The target, an ASCH domain protein from Bacilli: MNERKTHELKILPEYFTAVASGIKRFEIRKNDRGYNVGDILRLNEYENGKYTGNVHVVEITYITDYAQQDNFVVLGIK

The starting antibody Fv: VH: EVQLVQSGAEVKKPGESLKISCKGSGYTFTKYTIGWVRQMPGKGLEWMGDIYPKASDKYYSEKFKVQVTISADKSISTAYLQWSSLKASDTAMYYCARQTLPDIKPLAYWGQGTLVTVSS VL: DIVMTQTPLSLSVTPGQPASISCRSSQSLVDVLGINELHWYLQKPGQSPQLLIYEAKYRFEGVPDRFSGSGSGTDFTLKISRVEAEDVGVYYCMQSVRRPYTFGQGTKVEIK

Predicted complex (target, then binder):
């Protein structure tokens, strides 16, 4: 009922690096997965139609759709 | 090797219930979304909905959301499509299919199909 | 819902000649990562659909290189450089940028 979910997501290499280094602390995504605060994101680096094998794991700390296009959310991450 | 094996063909009368199955093997069942696709006789493909078994997250096309129930049993790596009351218009081939990889959404691995015939 | 429109709906091809199928969408199929969520399937007579091209241009494993995909946004094309007898069937485009996912009507390809 209150289980935290793990979401597998693609991420392009330059954004993978930015998130993994701590410079980028958010993700903008279409809310087609039912994101909740406390859910886990497994960010899979994706290049040229394939996963590279590099993965970075973050937790959703905040969610807002304020001033976003329909069905998009900003996910604060740590 | 990834395999999806569906339950056998069904011949039913209007008003009867039905639950058809799709058993996945050769992969970690809970990590991948399974979708259901309908093909009416002589017609094209229609996406009905899908399920992410790890979280039991389900999504339905508006056309189907009150007509069918999508579910999964993680303990036996099986997804289900079920009707509480079949109609003759439910006569069709039903496919299950698995997404390519996590977050790579196209349906890459398909079951053999389950033909459902509903006749009065 | 995103409407997917294929042209032509039927195509009769002399063996060894090229074939081209168009798919147009009512909305952009570009996702937040800049990826076109447009895919091509072939359903051979009596068989389940099989994935040919994903994300507009990448061939799925085992798909011959005579199949290629191109396009972006709302206009996409599948090309078969030299049609063979085994390519007969119905081709579908499909979008996965927004649920509900939707298929085009299909293009029946036959040999004449």

The site combined target strand residues, including K5, E8, K10, K30 and Y46, with loops carrying D32, R33 and N48 to Y51. The heavy-chain CDR-H3 lay along target E8 to K10, with CDR-H2 beside K5 and D32. The light chain gathered around target K10 and Y46 and reached K30 through CDR-L3. Numbering is sequential along each chain and follows no antibody scheme. Every structure and outcome here was computed rather than measured, so whatever is said about binding is a prediction.

The first trial, light-chain I35W in CDR-L1, came out behind the starting design in the prediction, leaving that design as the reference, the best so far. The isoleucine had rested against target K10 and Y46. With tryptophan the antibody could not be placed reliably, perhaps because the indole was too large for that space.

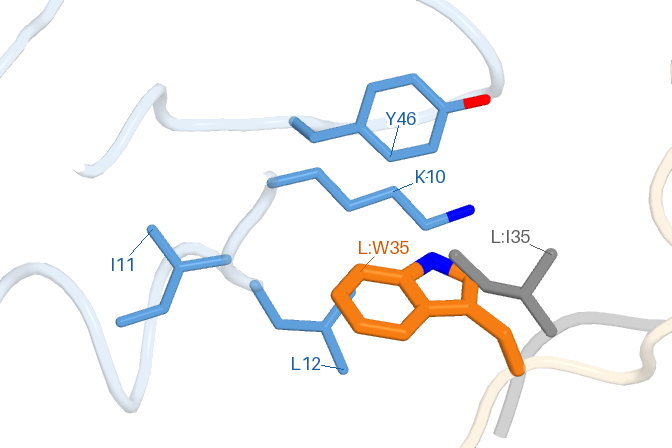
Light-chain I35W with target K10, I11, L12 and Y46, showing the old side chain in gray, the new one in orange and target residues in blue. In every panel, a dashed line is a polar contact in that particular model; the text counts only contacts that most of the models share.

Light-chain E37Q, in the same loop, also came out behind. The glutamate had formed a salt bridge with target K10, and the glutamine variant gave no dependable binding arrangement. Since glutamine keeps nearly the same shape, the missing negative charge was the likely cause.

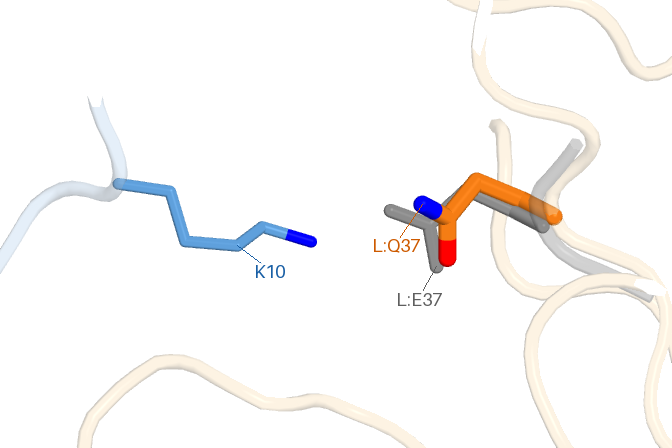
Light-chain E37Q near target K10, with the variant laid onto the earlier design's pose.

The prediction put light-chain Y54F, a framework replacement, about level with the reference, so tyrosine stayed. Phenylalanine still lay against target G49 but could not make tyrosine's hydrogen bond to that residue's backbone. The hydroxyl apparently contributed little.

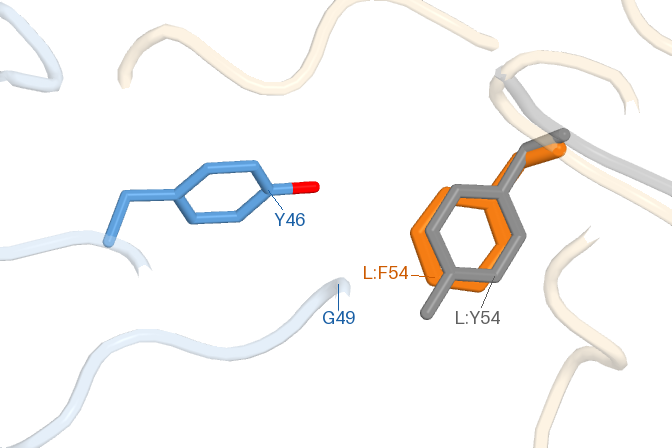
Light-chain Y54F beside target Y46 and G49.

In CDR-H3, heavy-chain P102V came out behind. The proline had touched target E8 while its backbone hydrogen-bonded to target Y51, whereas the valine variant's position on the target was uncertain. Proline restricts the backbone, and it may have held the loop in a shape suited to both contacts.

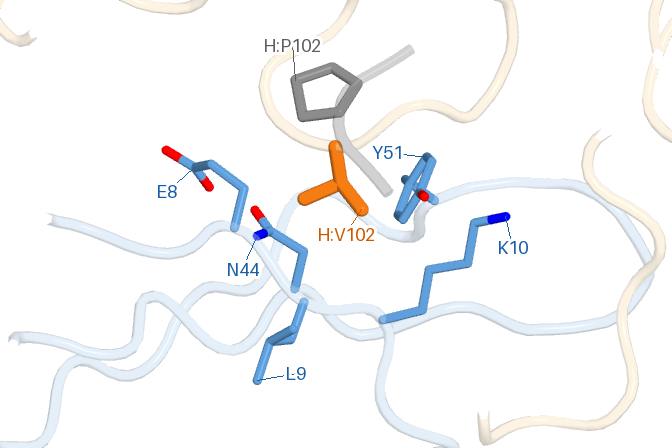
Heavy-chain P102V among target E8, L9, K10, N44 and Y51.

Next door, heavy-chain D103V likewise fell behind in the prediction. The aspartate had lain along target E8, L9 and K10, with hydrogen bonds to K10 involving the backbone of each partner, and a salt bridge to target R33. No trustworthy complex emerged with valine, plausibly because its branched, nonpolar side chain could supply neither the charge nor the hydrogen bonding of a carboxylate.

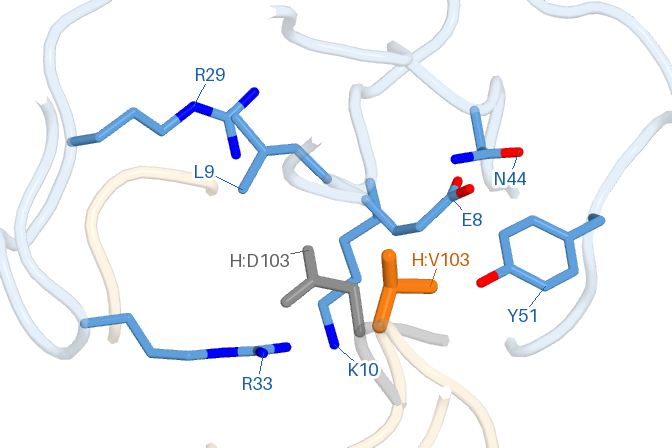
Heavy-chain D103V with surrounding target residues, including E8, L9, K10 and R33.

Shortening an acid in CDR-L2 with light-chain E55D left the design behind the reference. The glutamate had paired with target K10 and had both packed against and hydrogen-bonded to target Y46. Aspartate preserved the charge, yet the binding mode became uncertain, suggesting that the extra methylene was needed to reach these partners.

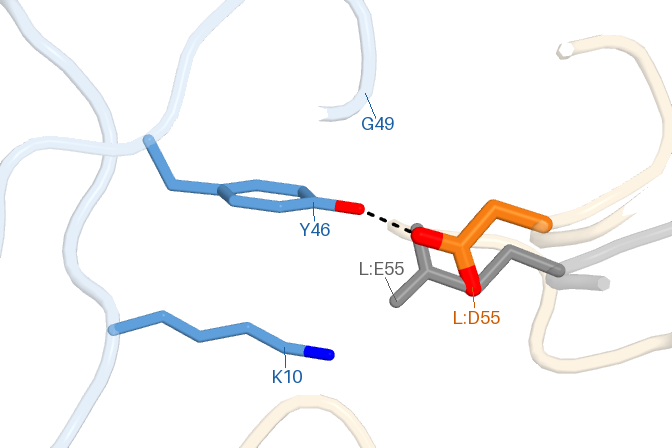
Light-chain E55D with target K10, Y46 and G49.

Heavy-chain Y59I, in CDR-H2, came out ahead in the prediction and became the reference. Tyrosine's hydrogen bond to the backbone of target D32 gave way to isoleucine packing against target R33. That arginine exchanged its salt bridge with heavy-chain D103 for one with heavy-chain D50, gained a hydrogen bond to the backbone of heavy-chain D57, and came near the like charge of light-chain R99. The gain may have reflected a better fit around the arginine, though too much shifted to credit one contact.

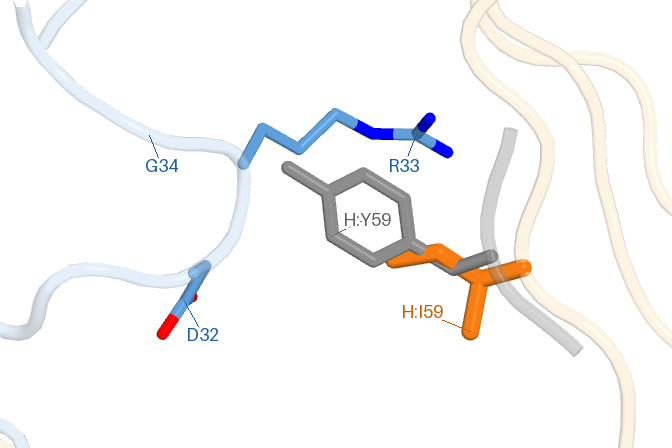
Heavy-chain Y59I beside target D32, R33 and G34.

On that background, light-chain V32L in CDR-L1 finished about level and was not kept. Leucine retained valine's contact with target F72 and also reached target R29. Elsewhere, heavy-chain A55 picked up contact with target K5, while light-chain I35 lost its packing against target K10. These changes seemed either minor or mutually offsetting.

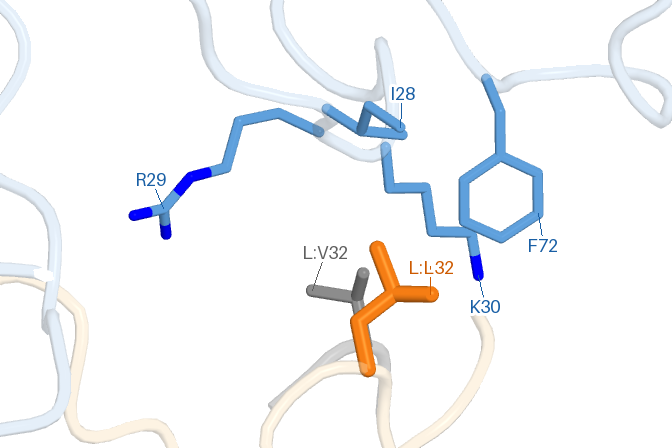
Light-chain V32L with target I28, R29, K30 and F72.

A charge reversal in CDR-L3, light-chain R98D, came out ahead and was carried forward alongside heavy-chain Y59I. The arginine had put a positive charge close to target K30, and aspartate formed a salt bridge there instead. Turning repulsion into attraction probably explained the gain, which came despite the loss of the hydrogen bond between the heavy-chain D57 backbone and target R33.

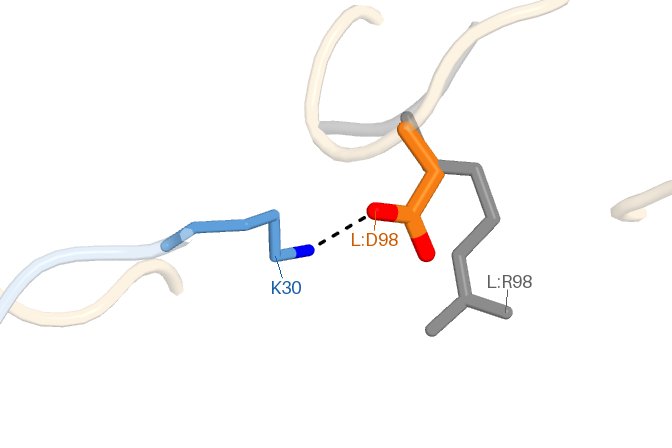
Light-chain R98D next to target K30.

Heavy-chain D103F came out behind this new reference, in which the aspartate again paired with target R33 and still hydrogen-bonded to target K10. Phenylalanine gave up those polar interactions for broad packing against target E8, L9, K10, N44, Y46 and Y51. Meanwhile heavy-chain L101, P102 and I104 all lost their contacts with target Y51. Together with the valine result, this suggested that hydrophobic surface could not substitute for the aspartate's polar bonds.

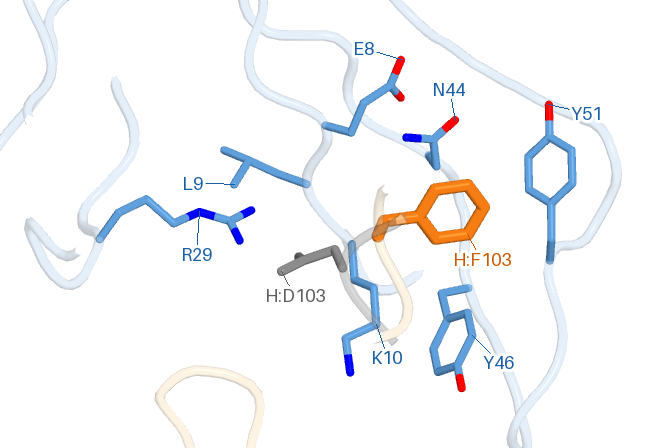
Heavy-chain D103F among target E8, L9, K10, R29, N44, Y46 and Y51.

The prediction also placed heavy-chain I104S behind. In CDR-H3, the isoleucine had nestled against target Y46 and Y51, while serine only grazed target K10 and Y51. A small polar side chain presumably left those aromatic rings without the nonpolar partner that suited them.

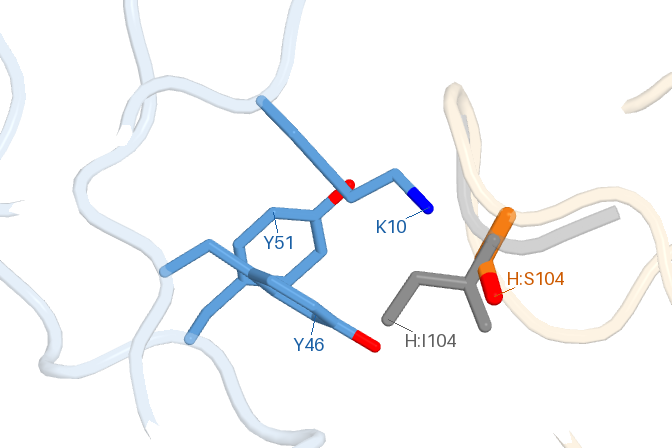
Heavy-chain I104S with target K10, Y46 and Y51.

With heavy-chain A55Y in CDR-H2, the design came out far ahead in the prediction, and the replacement joined the reference. Alanine had made no consistent target contact in the preceding reference. Tyrosine packed against target K5 and hydrogen-bonded to the backbone of target T6, so the larger residue probably engaged a stretch of strand that alanine could scarcely reach. Farther away, light-chain R99 gained a hydrogen bond to the backbone of target D32, and heavy-chain K105 came near the like charge of target R33.

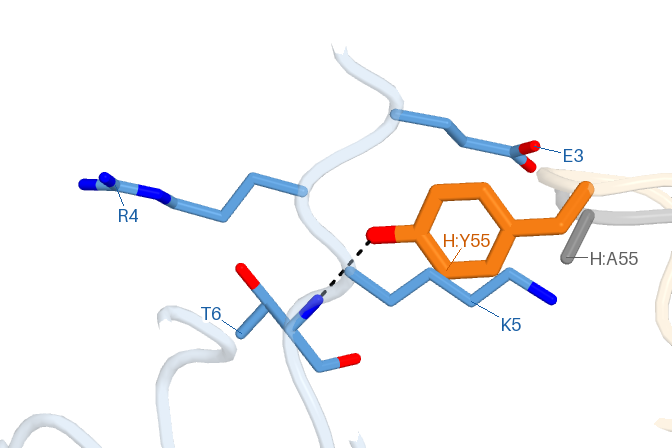
Heavy-chain A55Y alongside target E3, R4, K5 and T6.

Light-chain Y54F, tried on this updated reference, again came out about level and was not adopted. As before, the ring stayed against target G49 while the hydrogen bond disappeared. Seeing this in two backgrounds strengthened the inference that the bond was dispensable.

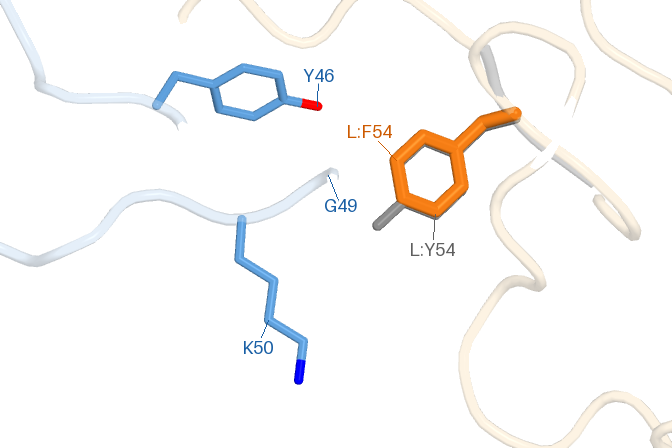
Light-chain Y54F with target Y46, G49 and K50.

Light-chain V32I left the prediction essentially unchanged, and valine remained. Both side chains leaned on target F72. As with leucine, an extra carbon seemed to be tolerated without offering any advantage.

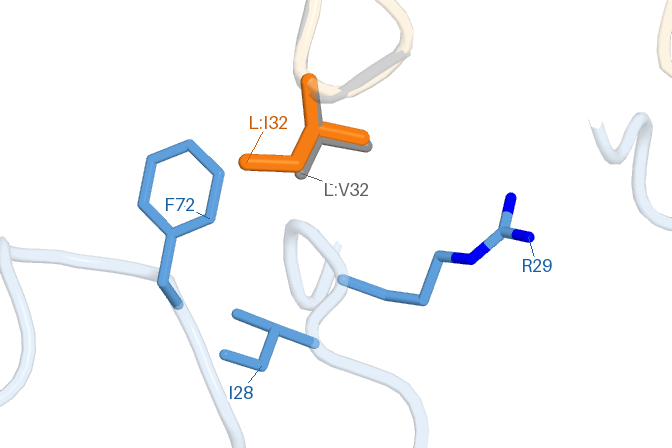
Light-chain V32I near target I28, R29 and F72.

The trial of heavy-chain K105Y in CDR-H3 came out behind. Lysine had formed a salt bridge with target D32 despite sitting near target R33. Tyrosine removed that like-charge pairing and hydrogen-bonded to the arginine, but surrendered the salt bridge. Heavy-chain D103 also stopped packing against target K10, and light-chain R99 lost its bond to the target D32 backbone. The losses apparently outweighed the relief of repulsion.

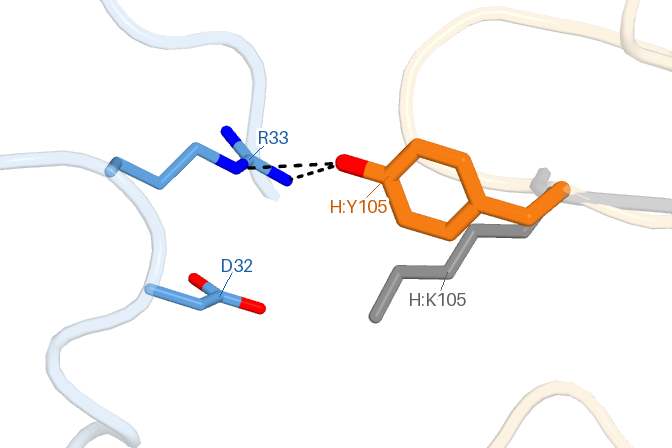
Heavy-chain K105Y beside target D32 and R33.

Lengthening a CDR-L1 acid with light-chain D31E gave a roughly level result, so the reference stood. Aspartate had only brushed target K10, and glutamate found no lasting partner on the target, consistent with a position at the margin of the interface.

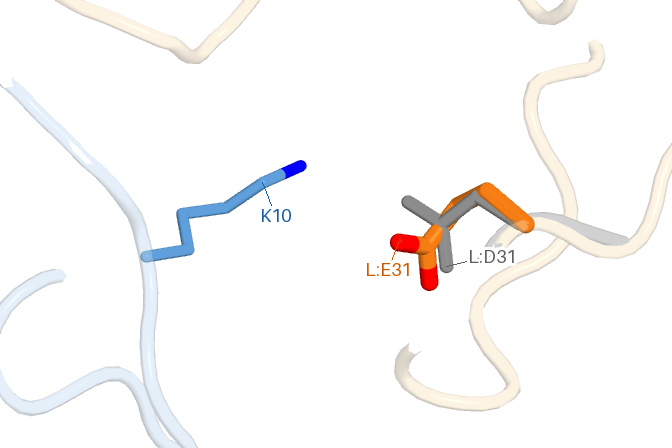
Light-chain D31E with target K10.

Heavy-chain Y55E came out behind in the prediction. Like tyrosine, glutamate packed against target K5 and hydrogen-bonded to the target T6 backbone, so the local contacts did not explain the difference. Elsewhere, light-chain R99 lost its hydrogen bond to target D32, and heavy-chain K105 was no longer close to target R33. The broad ring may have seated the antibody in a way that neither alanine nor glutamate could.

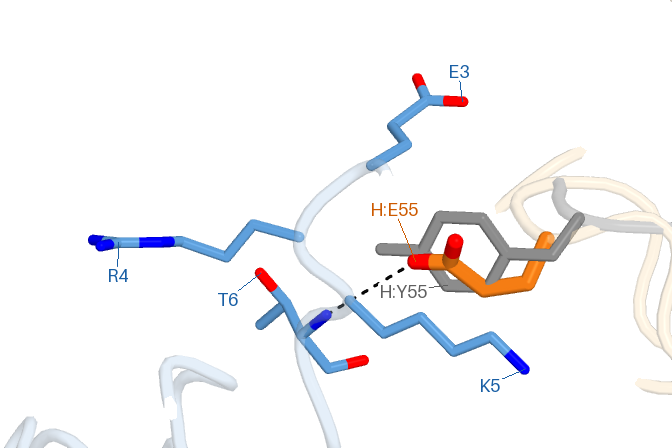
Heavy-chain Y55E alongside target E3, R4, K5 and T6.

The best design overall carried heavy-chain A55Y and Y59I with light-chain R98D, and came out far ahead of the start, with a confidently predicted interface. Its sequence was: VH: EVQLVQSGAEVKKPGESLKISCKGSGYTFTKYTIGWVRQMPGKGLEWMGDIYPKYSDKIYSEKFKVQVTISADKSISTAYLQWSSLKASDTAMYYCARQTLPDIKPLAYWGQGTLVTVSS VL: DIVMTQTPLSLSVTPGQPASISCRSSQSLVDVLGINELHWYLQKPGQSPQLLIYEAKYRFEGVPDRFSGSGSGTDFTLKISRVEAEDVGVYYCMQSVDRPYTFGQGTKVEIK

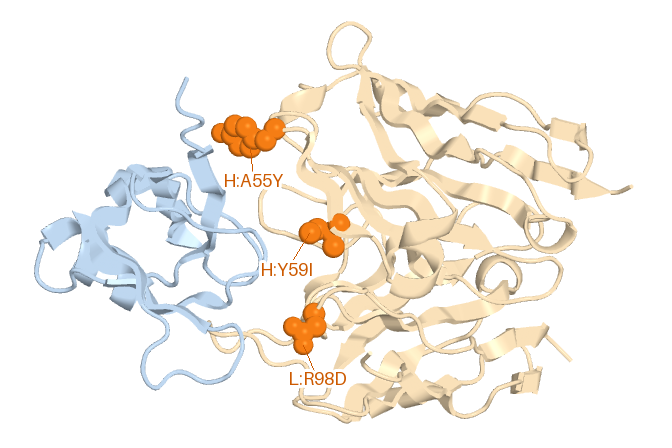
The whole final complex, with the target in pale blue, the binder in pale orange and the side chains from heavy-chain A55Y and Y59I and light-chain R98D as orange spheres.

Taken together, the predictions favored a binder that surrounded target K10 with well-placed acids: glutamates at light-chain 37 and 55 for salt bridges, and aspartate at heavy-chain 103 for the lysine's backbone and for target R33. Around this center they favored proline at heavy-chain 102, isoleucine at heavy-chain 104 against target Y46 and Y51, and isoleucine at light-chain 35 against target K10 and Y46. Complementary charges were preferred farther out, with light-chain D98 facing target K30 and heavy-chain K105 facing target D32. Tyrosine at heavy-chain 55, against target K5 and T6, gave the largest predicted gain. Isoleucine was preferred to tyrosine at heavy-chain 59, although its contact with target R33 was not evident in the final interface.

Light-chain 31, 32 and 54 tolerated conservative replacements without benefit. What the predictions argued against was neutralizing or shortening the acids bonded to target K10, placing a positive charge beside target K30, putting a bulky ring at light-chain 35, and giving up the proline, the hydrophobic packing or the salt bridges of CDR-H3.